Side-chain swaps in a nanobody designed against a DUF306 protein

The target is a DUF306 domain-containing protein from Paracidobacterium acidisoli.

Target sequence: MTILTFAGCNDSTEYETPTPSRFQKTVIGKWESKDGTTVWFGSDGRLKLSTLLNICSIWANYNVSDFSDGTYVVENITHIVGSCNEKAQTGRGREKLDVLDSNHLLFGPLELTRSQDSQ

Starting nanobody, numbered sequentially: QVKLQESGGGLVQPGESLTLSCAVSVRVSSIELFGWYRQAPGKQREMVASIADDGNTLYLDSVKGRFTVSRDNTKNTVKLQMNSLKPEDTAIYYCNALNFDDDTEHSYWGQGTQVTVSS

Modelled complex:
């Protein structure tokens, strides 16, 4: 079961000034998990995440930033559409990002493969 | 491809109201997310209000309660009702339309309309 955890982080964001990541352009596009979750990283700093059958959709502003302990997608969730789990809420947060290669990444709990529908 | 045309800007006094309209060259219902953004001289562009395709809205904290975003399917426009205007609302206001369709990001901007609130 894919867990939607875009809710805000408990950690303070003021202990460190992050650096823009070189992976900002790498993530742009459509990505899918095996559970049917789709993540679209837009080119202008907005993303959309949709669960299977579009039961839940989440919109956020985002950037990809380097912290001392790794690379993160820093987000501000702006809209929650449909029937999302109770932990989904608007606001600021961050999710760990591991870019495995140009077609595979880990985004928080999600293992994503770049969509082959890009034609 | 999608054309957006803002109108309704002007010069007003503090406490007055304006209605901005964004004419859309496609059916408003075909667009997933509309937003109003503003940019004052020397400042970064900021989101003022947005409306998702299910009707949910989000507002910048400083305008919440004063501004209302809506879709008008009959006139095929997106509107921003701005009440109780303050000098700090002075900016160029832009309409934005965003879809993620299949594997393609579609983001469109209007040319902007000036709102000036005299100080």
């Amino acid at each position: 079961m894919t867990i939607l955890t875009f809710a805000g982080c408990n950690d303070s964001t003021e202990y460190e000034t992050p650096t823009p990541s070189r992976f900002q352009k790498t993530v742009i596009g459509k990505w899918e998990s095996k559970d049917g979750t789709t993540v679209w990283f837009g080119s202008d700093g907005r993303l959309k995440l949709s669960t299977l059958l579009n039961i839940c959709s989440i919109w956020a502003n985002y950037n990809v930033s380097d912290f001392s302990d790794g690379t993160y997608v820093v987000e501000n969730i702006t809209h929650i559409v449909g029937s999302c789990n109770e932990k989904a809420q608007t606001g600021r947060g961050r999710e760990k990002l591991d870019v495995l290669d140009s077609n595979h990444l880990l985004f928080g709990p999600l293992e994503l493969t770049r969509s082959q529908d890009s034609q | 491809q999608v054309k957006l045309q803002e109108s309704g800007g002007g010069l007003v006094q503090p406490g007055e109201s304006l209605t901005l309209s964004c004419a859309v060259s496609v059916r408003v219902s075909s667009i997933e997310l509309f937003g109003w953004y503003r940019q004052a001289p020397g400042k970064q562009r900021e989101m003022v209000a947005s409306i998702a395709d299910d009707g949910n809205t989000l507002y910048l904290d400083s305008v919440k309660g004063r501004f209302t975003v809506s879709r008008d399917n009959t006139k095929n426009t997106v509107k921003l009702q701005m009440n109780s205007l303050k000098p700090e609302d002075t900016a160029i206001y832009y309409c934005n339309a965003l879809n993620f369709d299949d594997d393609t990001e579609h983001s469109y901007w209007g040319q902007g309309t000036q709102v000036t609130v005299s100080s």

All structures and effects described here come from computational prediction of the binding interface, and none has been measured.

The starting design serves as the initial reference. The first variant carries D54G in CDR2, where the aspartate packs against target V81. All told, it is predicted to bind the target much more strongly, and it becomes the reference. G54 makes no steady contact, but binder D103 gains a salt bridge to target K30. Glycine may give the loop freedom to settle differently, or it may help to remove a charge from beside a hydrophobic valine.

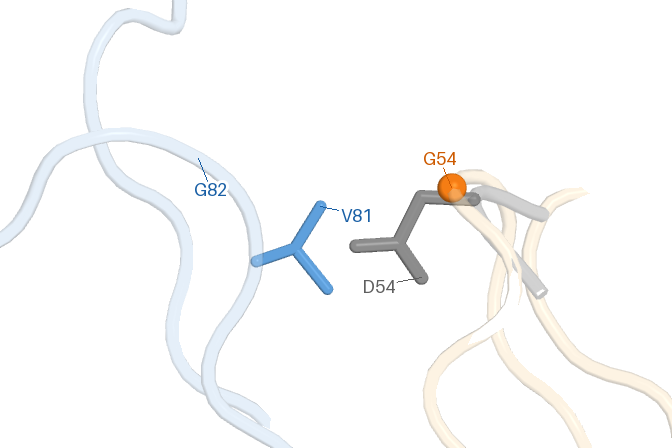
D54G beside target V81 and G82, with the old side chain in gray, the new in orange and target residues in blue. Dashes in these pictures mark polar contacts in a single prediction; the text follows the consensus of the predictions, so the two can differ.

S50K replaces a CDR2 serine that hydrogen-bonds to target H79. The binder bearing it falls far below the reference in the prediction and is set aside. No reliable pose emerges, perhaps because a long, charged lysine cannot fit where a small hydroxyl meets the histidine.

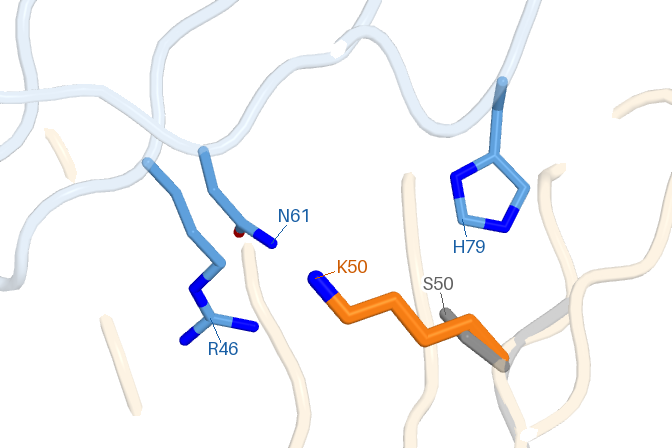
S50K laid onto the earlier pose, with target R46, N61 and H79.

D103T alters the CDR3 aspartate that pairs with target K30 and lies near the like charge of target D117. Predicted engagement of the target is essentially unchanged, and the reference stays. Threonine packs against target K30, S115 and D117 and hydrogen-bonds to D117. The lost salt bridge may be offset by these contacts and by relief of the repulsion.

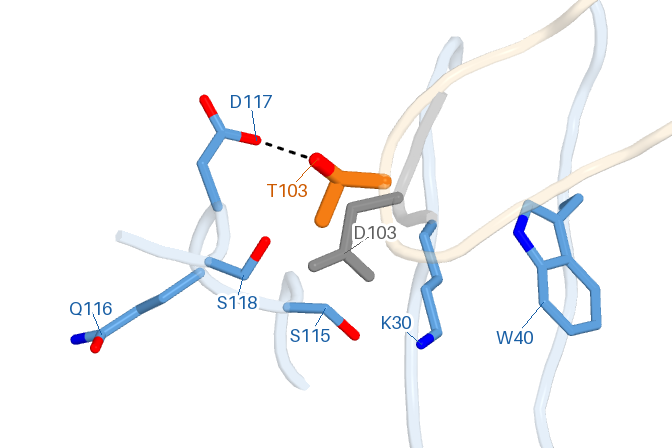
D103T among target K30, W40 and S115 to S118.

L58H changes a CDR2 leucine resting on target T78 and H79. The model finds the interface about as strong as before, so leucine is kept. Histidine touches the same residues, and the backbone of binder S50 gains a hydrogen bond to target H79. The site apparently does not require an aliphatic side chain.

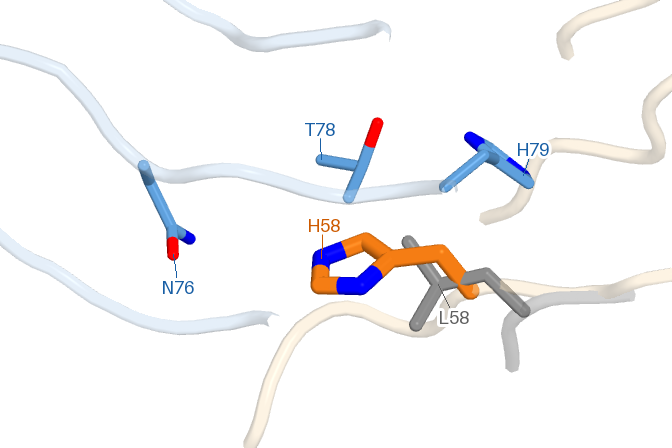
L58H near target N76, T78 and H79.

D53W enlarges a CDR2 residue that only grazes target V81. Overall, this variant is expected to bind far more weakly and is dropped. The model cannot place it with confidence. The slight original contact explains little, although the swap may disturb the shape of the loop.

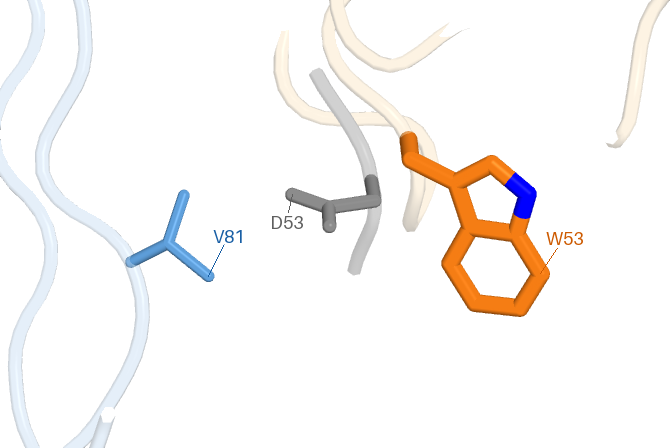
D53W with target V81.

D102G removes a CDR3 side chain in marginal contact with target W40. In the prediction, this binder badly underperforms the reference, which is retained. Its position on the target is uncertain. Glycine could loosen CDR3, or the acidic group could matter more than its contacts suggest.

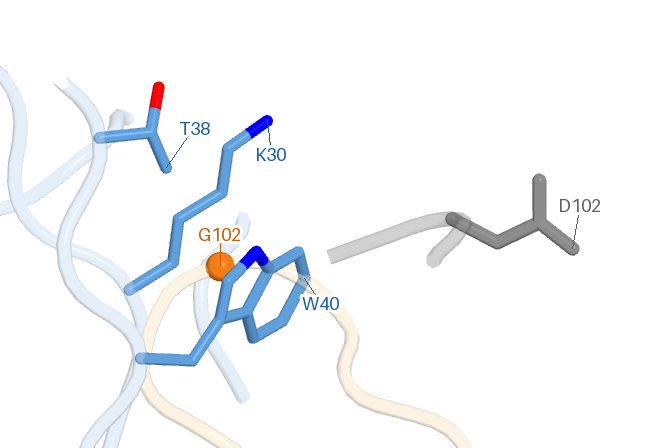
D102G superposed on the earlier pose, with target K30, T38 and W40.

F100S/D101Q/D103E changes CDR3 at several points. F100 packs against target W40, G42, L47, K48 and W59, D101 has no steady partner, and D103 pairs with target K30. Computed engagement wanes sharply, and the swaps are not kept. No dependable pose is found, and the loss cannot be assigned to any one swap.

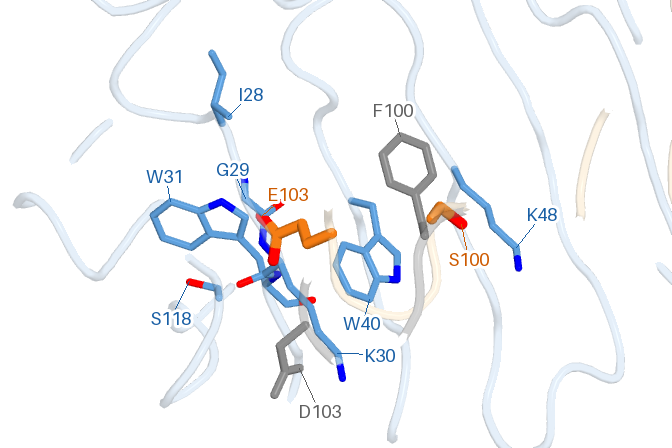
F100S and D103E laid onto the earlier pose, near target K30, W40 and K48.

F100W alone puts a larger ring in place of the phenylalanine that lies across target W40, G42, L47, K48 and W59. The model indicates a greatly weakened interface, leaving the reference as it is. The complex is poorly defined, possibly because the indole is too bulky for this space.

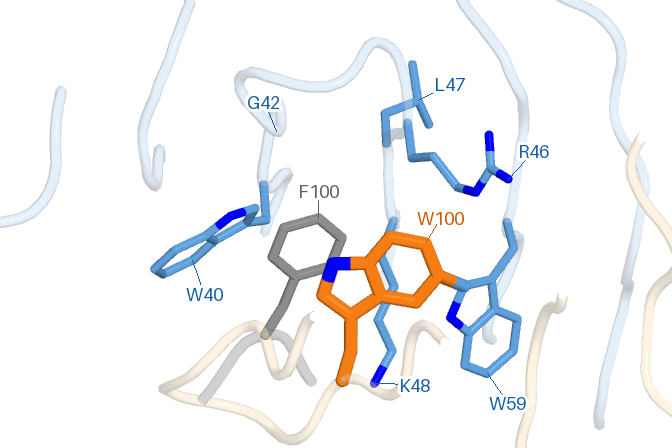
F100W with target W40, G42, R46, L47, K48 and W59.

L33Y/D53A/S107L spans all three CDRs. L33 packs on target W59 and H79, while D53 brushes target V81 and S107 lightly touches target D44 and R46. Taken together, the swaps give much weaker predicted binding and are discarded. No convincing pose results. Crowding by the tyrosine is plausible, but the other swaps could equally contribute.

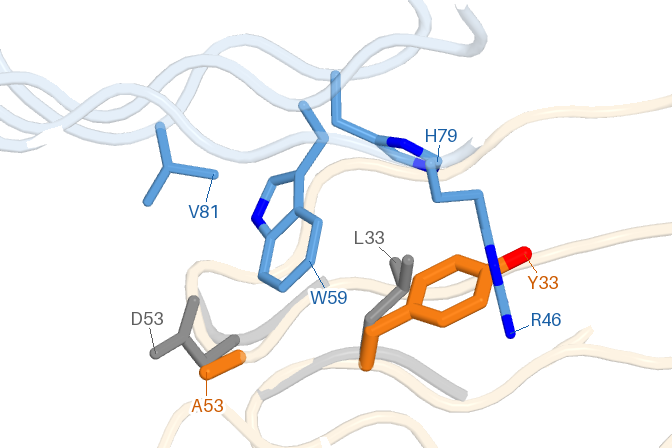
L33Y and D53A placed on the earlier pose, with target R46, W59, H79 and V81.

L58S shortens the leucine that lies against target T78 and H79. The binder bearing it outperforms the reference in the model and takes its place. Serine still touches both residues, and the backbone of binder S50 gains a hydrogen bond to target H79. Because L58H forms that bond too, the contacts do not explain the gain; a smaller side chain may simply sit more easily here.

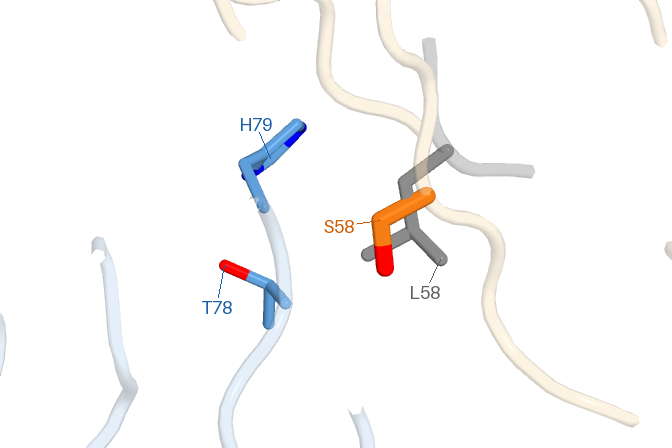
L58S beside target T78 and H79.

L33F introduces a ring at the CDR1 leucine that packs on target W59 and H79. Predicted engagement drops steeply, so leucine remains. Phenylalanine keeps those partners and also reaches target R46, while binder D103 gains a hydrogen bond to the backbone of target S118. More contact need not mean a better fit, and the ring may crowd its neighbors, as tyrosine may also have done.

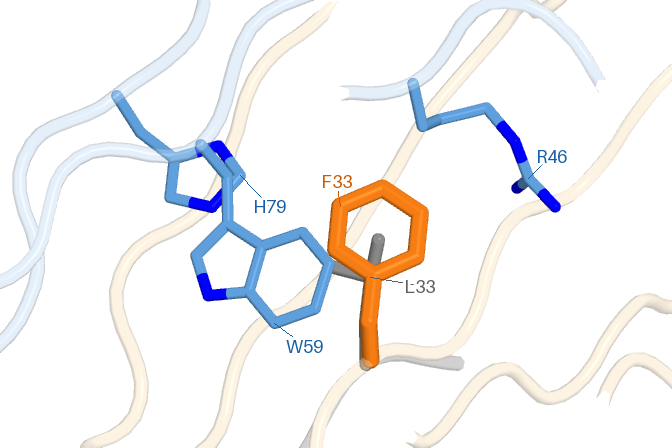
L33F with target R46, W59 and H79.

L98F makes the same substitution in CDR3, where leucine packs against target R46 and W59. According to the model, the interface weakens greatly, and the swap is rejected. The partners are unchanged, so the contacts offer no explanation, though a rigid ring may fit poorly beside the arginine.

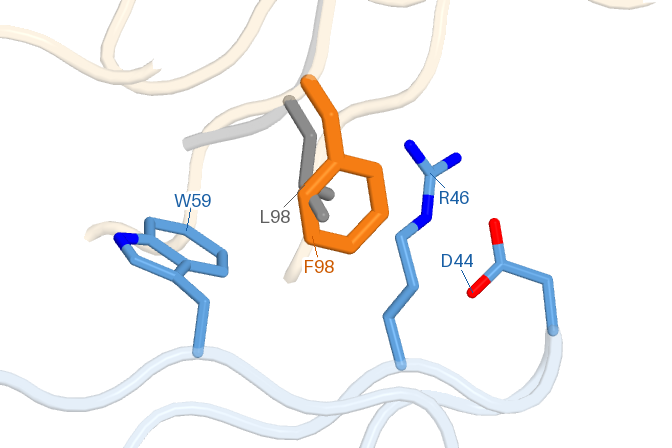
L98F near target D44, R46 and W59.

L98E/F100S/E105L redistributes charge and bulk in CDR3. L98 rests on target R46 and W59, and F100 covers the patch around target W40 and K48. E105 packs on target G42 and S43 and hydrogen-bonds to S43, close to the like charge of target D44. All told, the variant is predicted to bind more strongly and becomes the reference.

E98 forms a salt bridge with target R46, S100 packs on target W40 and hydrogen-bonds to target K48, and L105 packs against target R46, L47 and K48. Elsewhere, binder M47 reaches target T78, and binder S50 and N56 exchange bonds involving backbone atoms for new ones to target H79. Binder E32 loses its packing on target W59. Leucine seems to take over part of the surface that phenylalanine vacates, which could explain why F100S is accepted in this company. No swap can be credited alone.

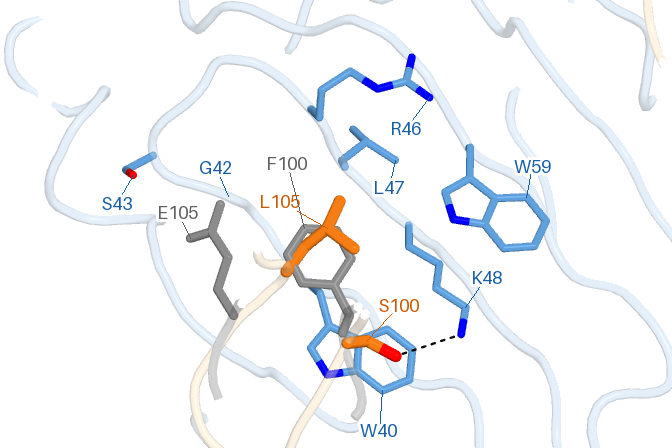
E105L and F100S with target W40, G42, S43, R46, L47, K48 and W59.

S100F restores phenylalanine in place of the serine that touches target W40 and bonds to target K48. This binder is computed to fall far short of the reference, and serine stays. It has no trustworthy pose. The hydroxyl is gone, and the ring would probably compete with binder L105 for target L47 and K48, so a residue that suited the earlier loop need not suit this one.

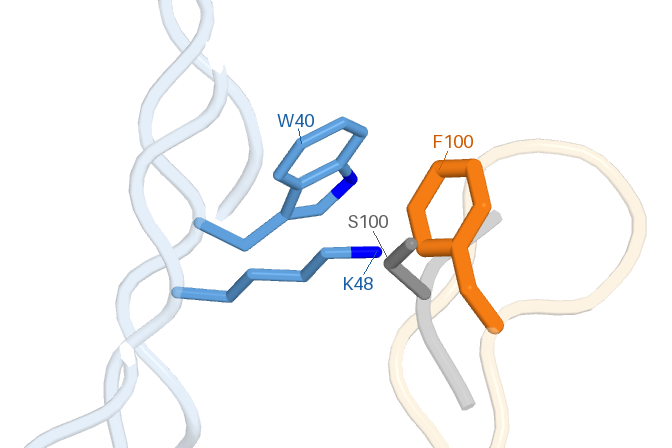
S100F beside target W40 and K48.

E98L/D102P/T104D again alters CDR3. In the reference, E98 pairs with target R46, and D102 pairs with target K30 and packs on target S118. T104 touches target G29 and hydrogen-bonds to the backbone of target F41. Modelled engagement declines heavily, and none of the swaps is carried forward. The pose is unresolved. Lost charge pairing and the backbone constraint of proline are possible causes that this variant cannot separate.

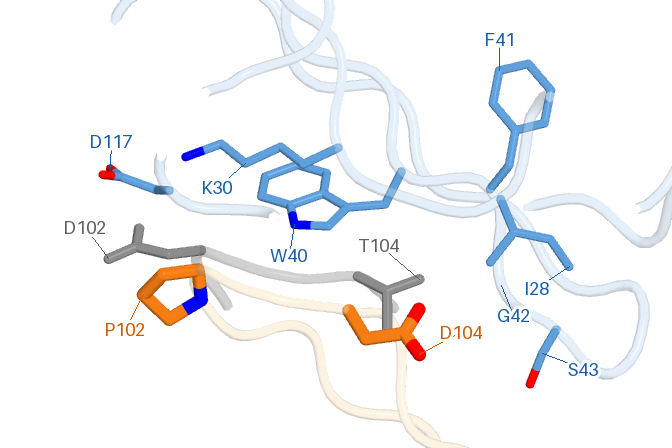
T104D and D102P near target K30, W40, F41 and G42.

S50L/D101F/D102Q replaces the serine bonded to target H79, the aspartate whose backbone bonds to target W40, and the aspartate paired with target K30. The model gives a much weaker interface, so the reference stands. No confident placement is obtained. The result agrees with the earlier losses at binder positions 50 and 102, without showing which swap is responsible.

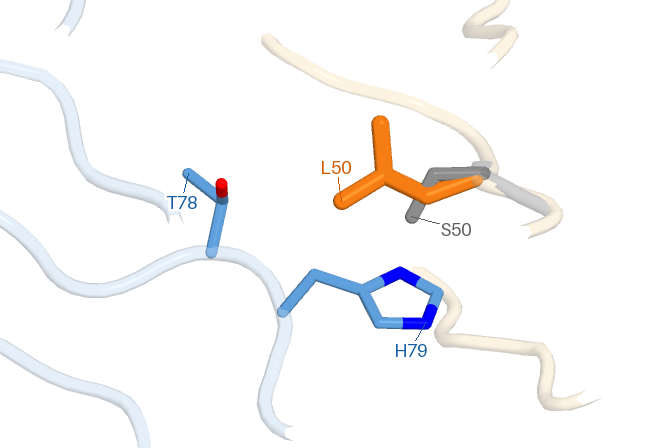
S50L laid onto the earlier pose, with target T78 and H79.

N56Y changes a CDR2 asparagine that packs on target V81 and hydrogen-bonds to target H79 through both side chain and backbone. On balance, predicted binding is far weaker, and asparagine is retained. Tyrosine keeps only the V81 contact, suggesting that the compact amide holds this loop against the target strand.

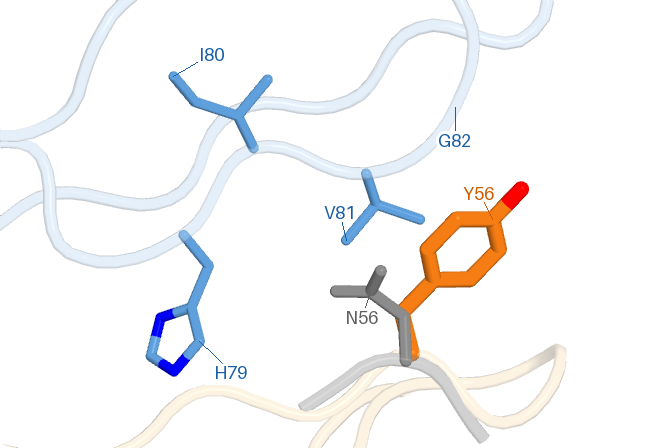
N56Y along target H79, I80, V81 and G82.

L105E returns glutamate to the position where leucine packs against target R46, L47 and K48. The binder bearing it is predicted to perform far worse than the reference and is not adopted. The model settles on no clear pose. Glutamate was tolerated alongside L98 and F100, so the remodelled loop probably depends on leucine for the nonpolar packing that F100 once supplied.

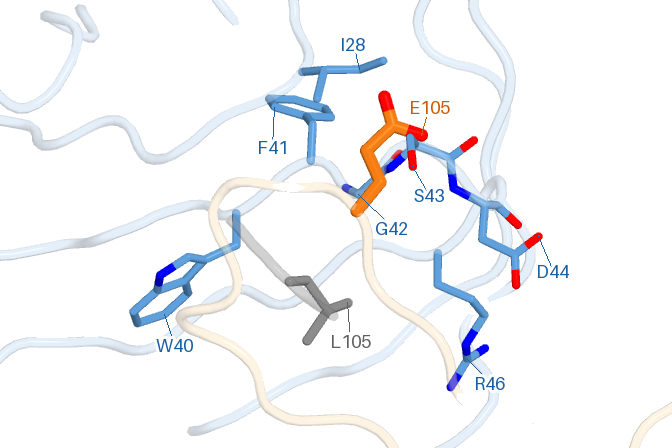
L105E superposed on the earlier pose, near target G42, S43, D44 and R46.

The best design overall carries D54G/L58S/L98E/F100S/E105L. It has a confidently modelled interface and is predicted to bind much better than the starting nanobody.

Final sequence: QVKLQESGGGLVQPGESLTLSCAVSVRVSSIELFGWYRQAPGKQREMVASIADGGNTSYLDSVKGRFTVSRDNTKNTVKLQMNSLKPEDTAIYYCNAENSDDDTLHSYWGQGTQVTVSS

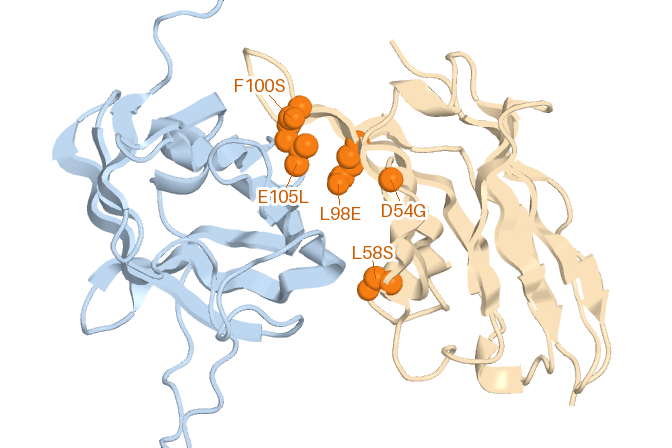
The final complex, with the target in pale blue, the binder in pale orange and side chains that differ from the start as orange spheres.

Against this target, the predictions favor a CDR3 that combines acidic partners for basic residues with compact nonpolar packing. Binder E98 meets target R46, D102 meets target K30, and L105 lies across target R46, L47 and K48, with a small serine at position 100 beside target W40. Positions 98, 100 and 105 are best treated as a set. Binder E32 adds a salt bridge to target K48, and framework Y37 and W109 hydrogen-bond to target R46 and D44, respectively, although these positions are untested.

Along target T78 to V81, the predictions favor small or polar binder residues: S50 and N56 for hydrogen bonds to target H79, serine at 58 and glycine at 54. Leucine suits binder position 33, against target W59 and H79. They disfavor new aromatic bulk at binder positions 33, 53, 56, 98 and 100, lysine at 50, glycine at 102, and restoring F100 or E105 singly to the remodelled loop.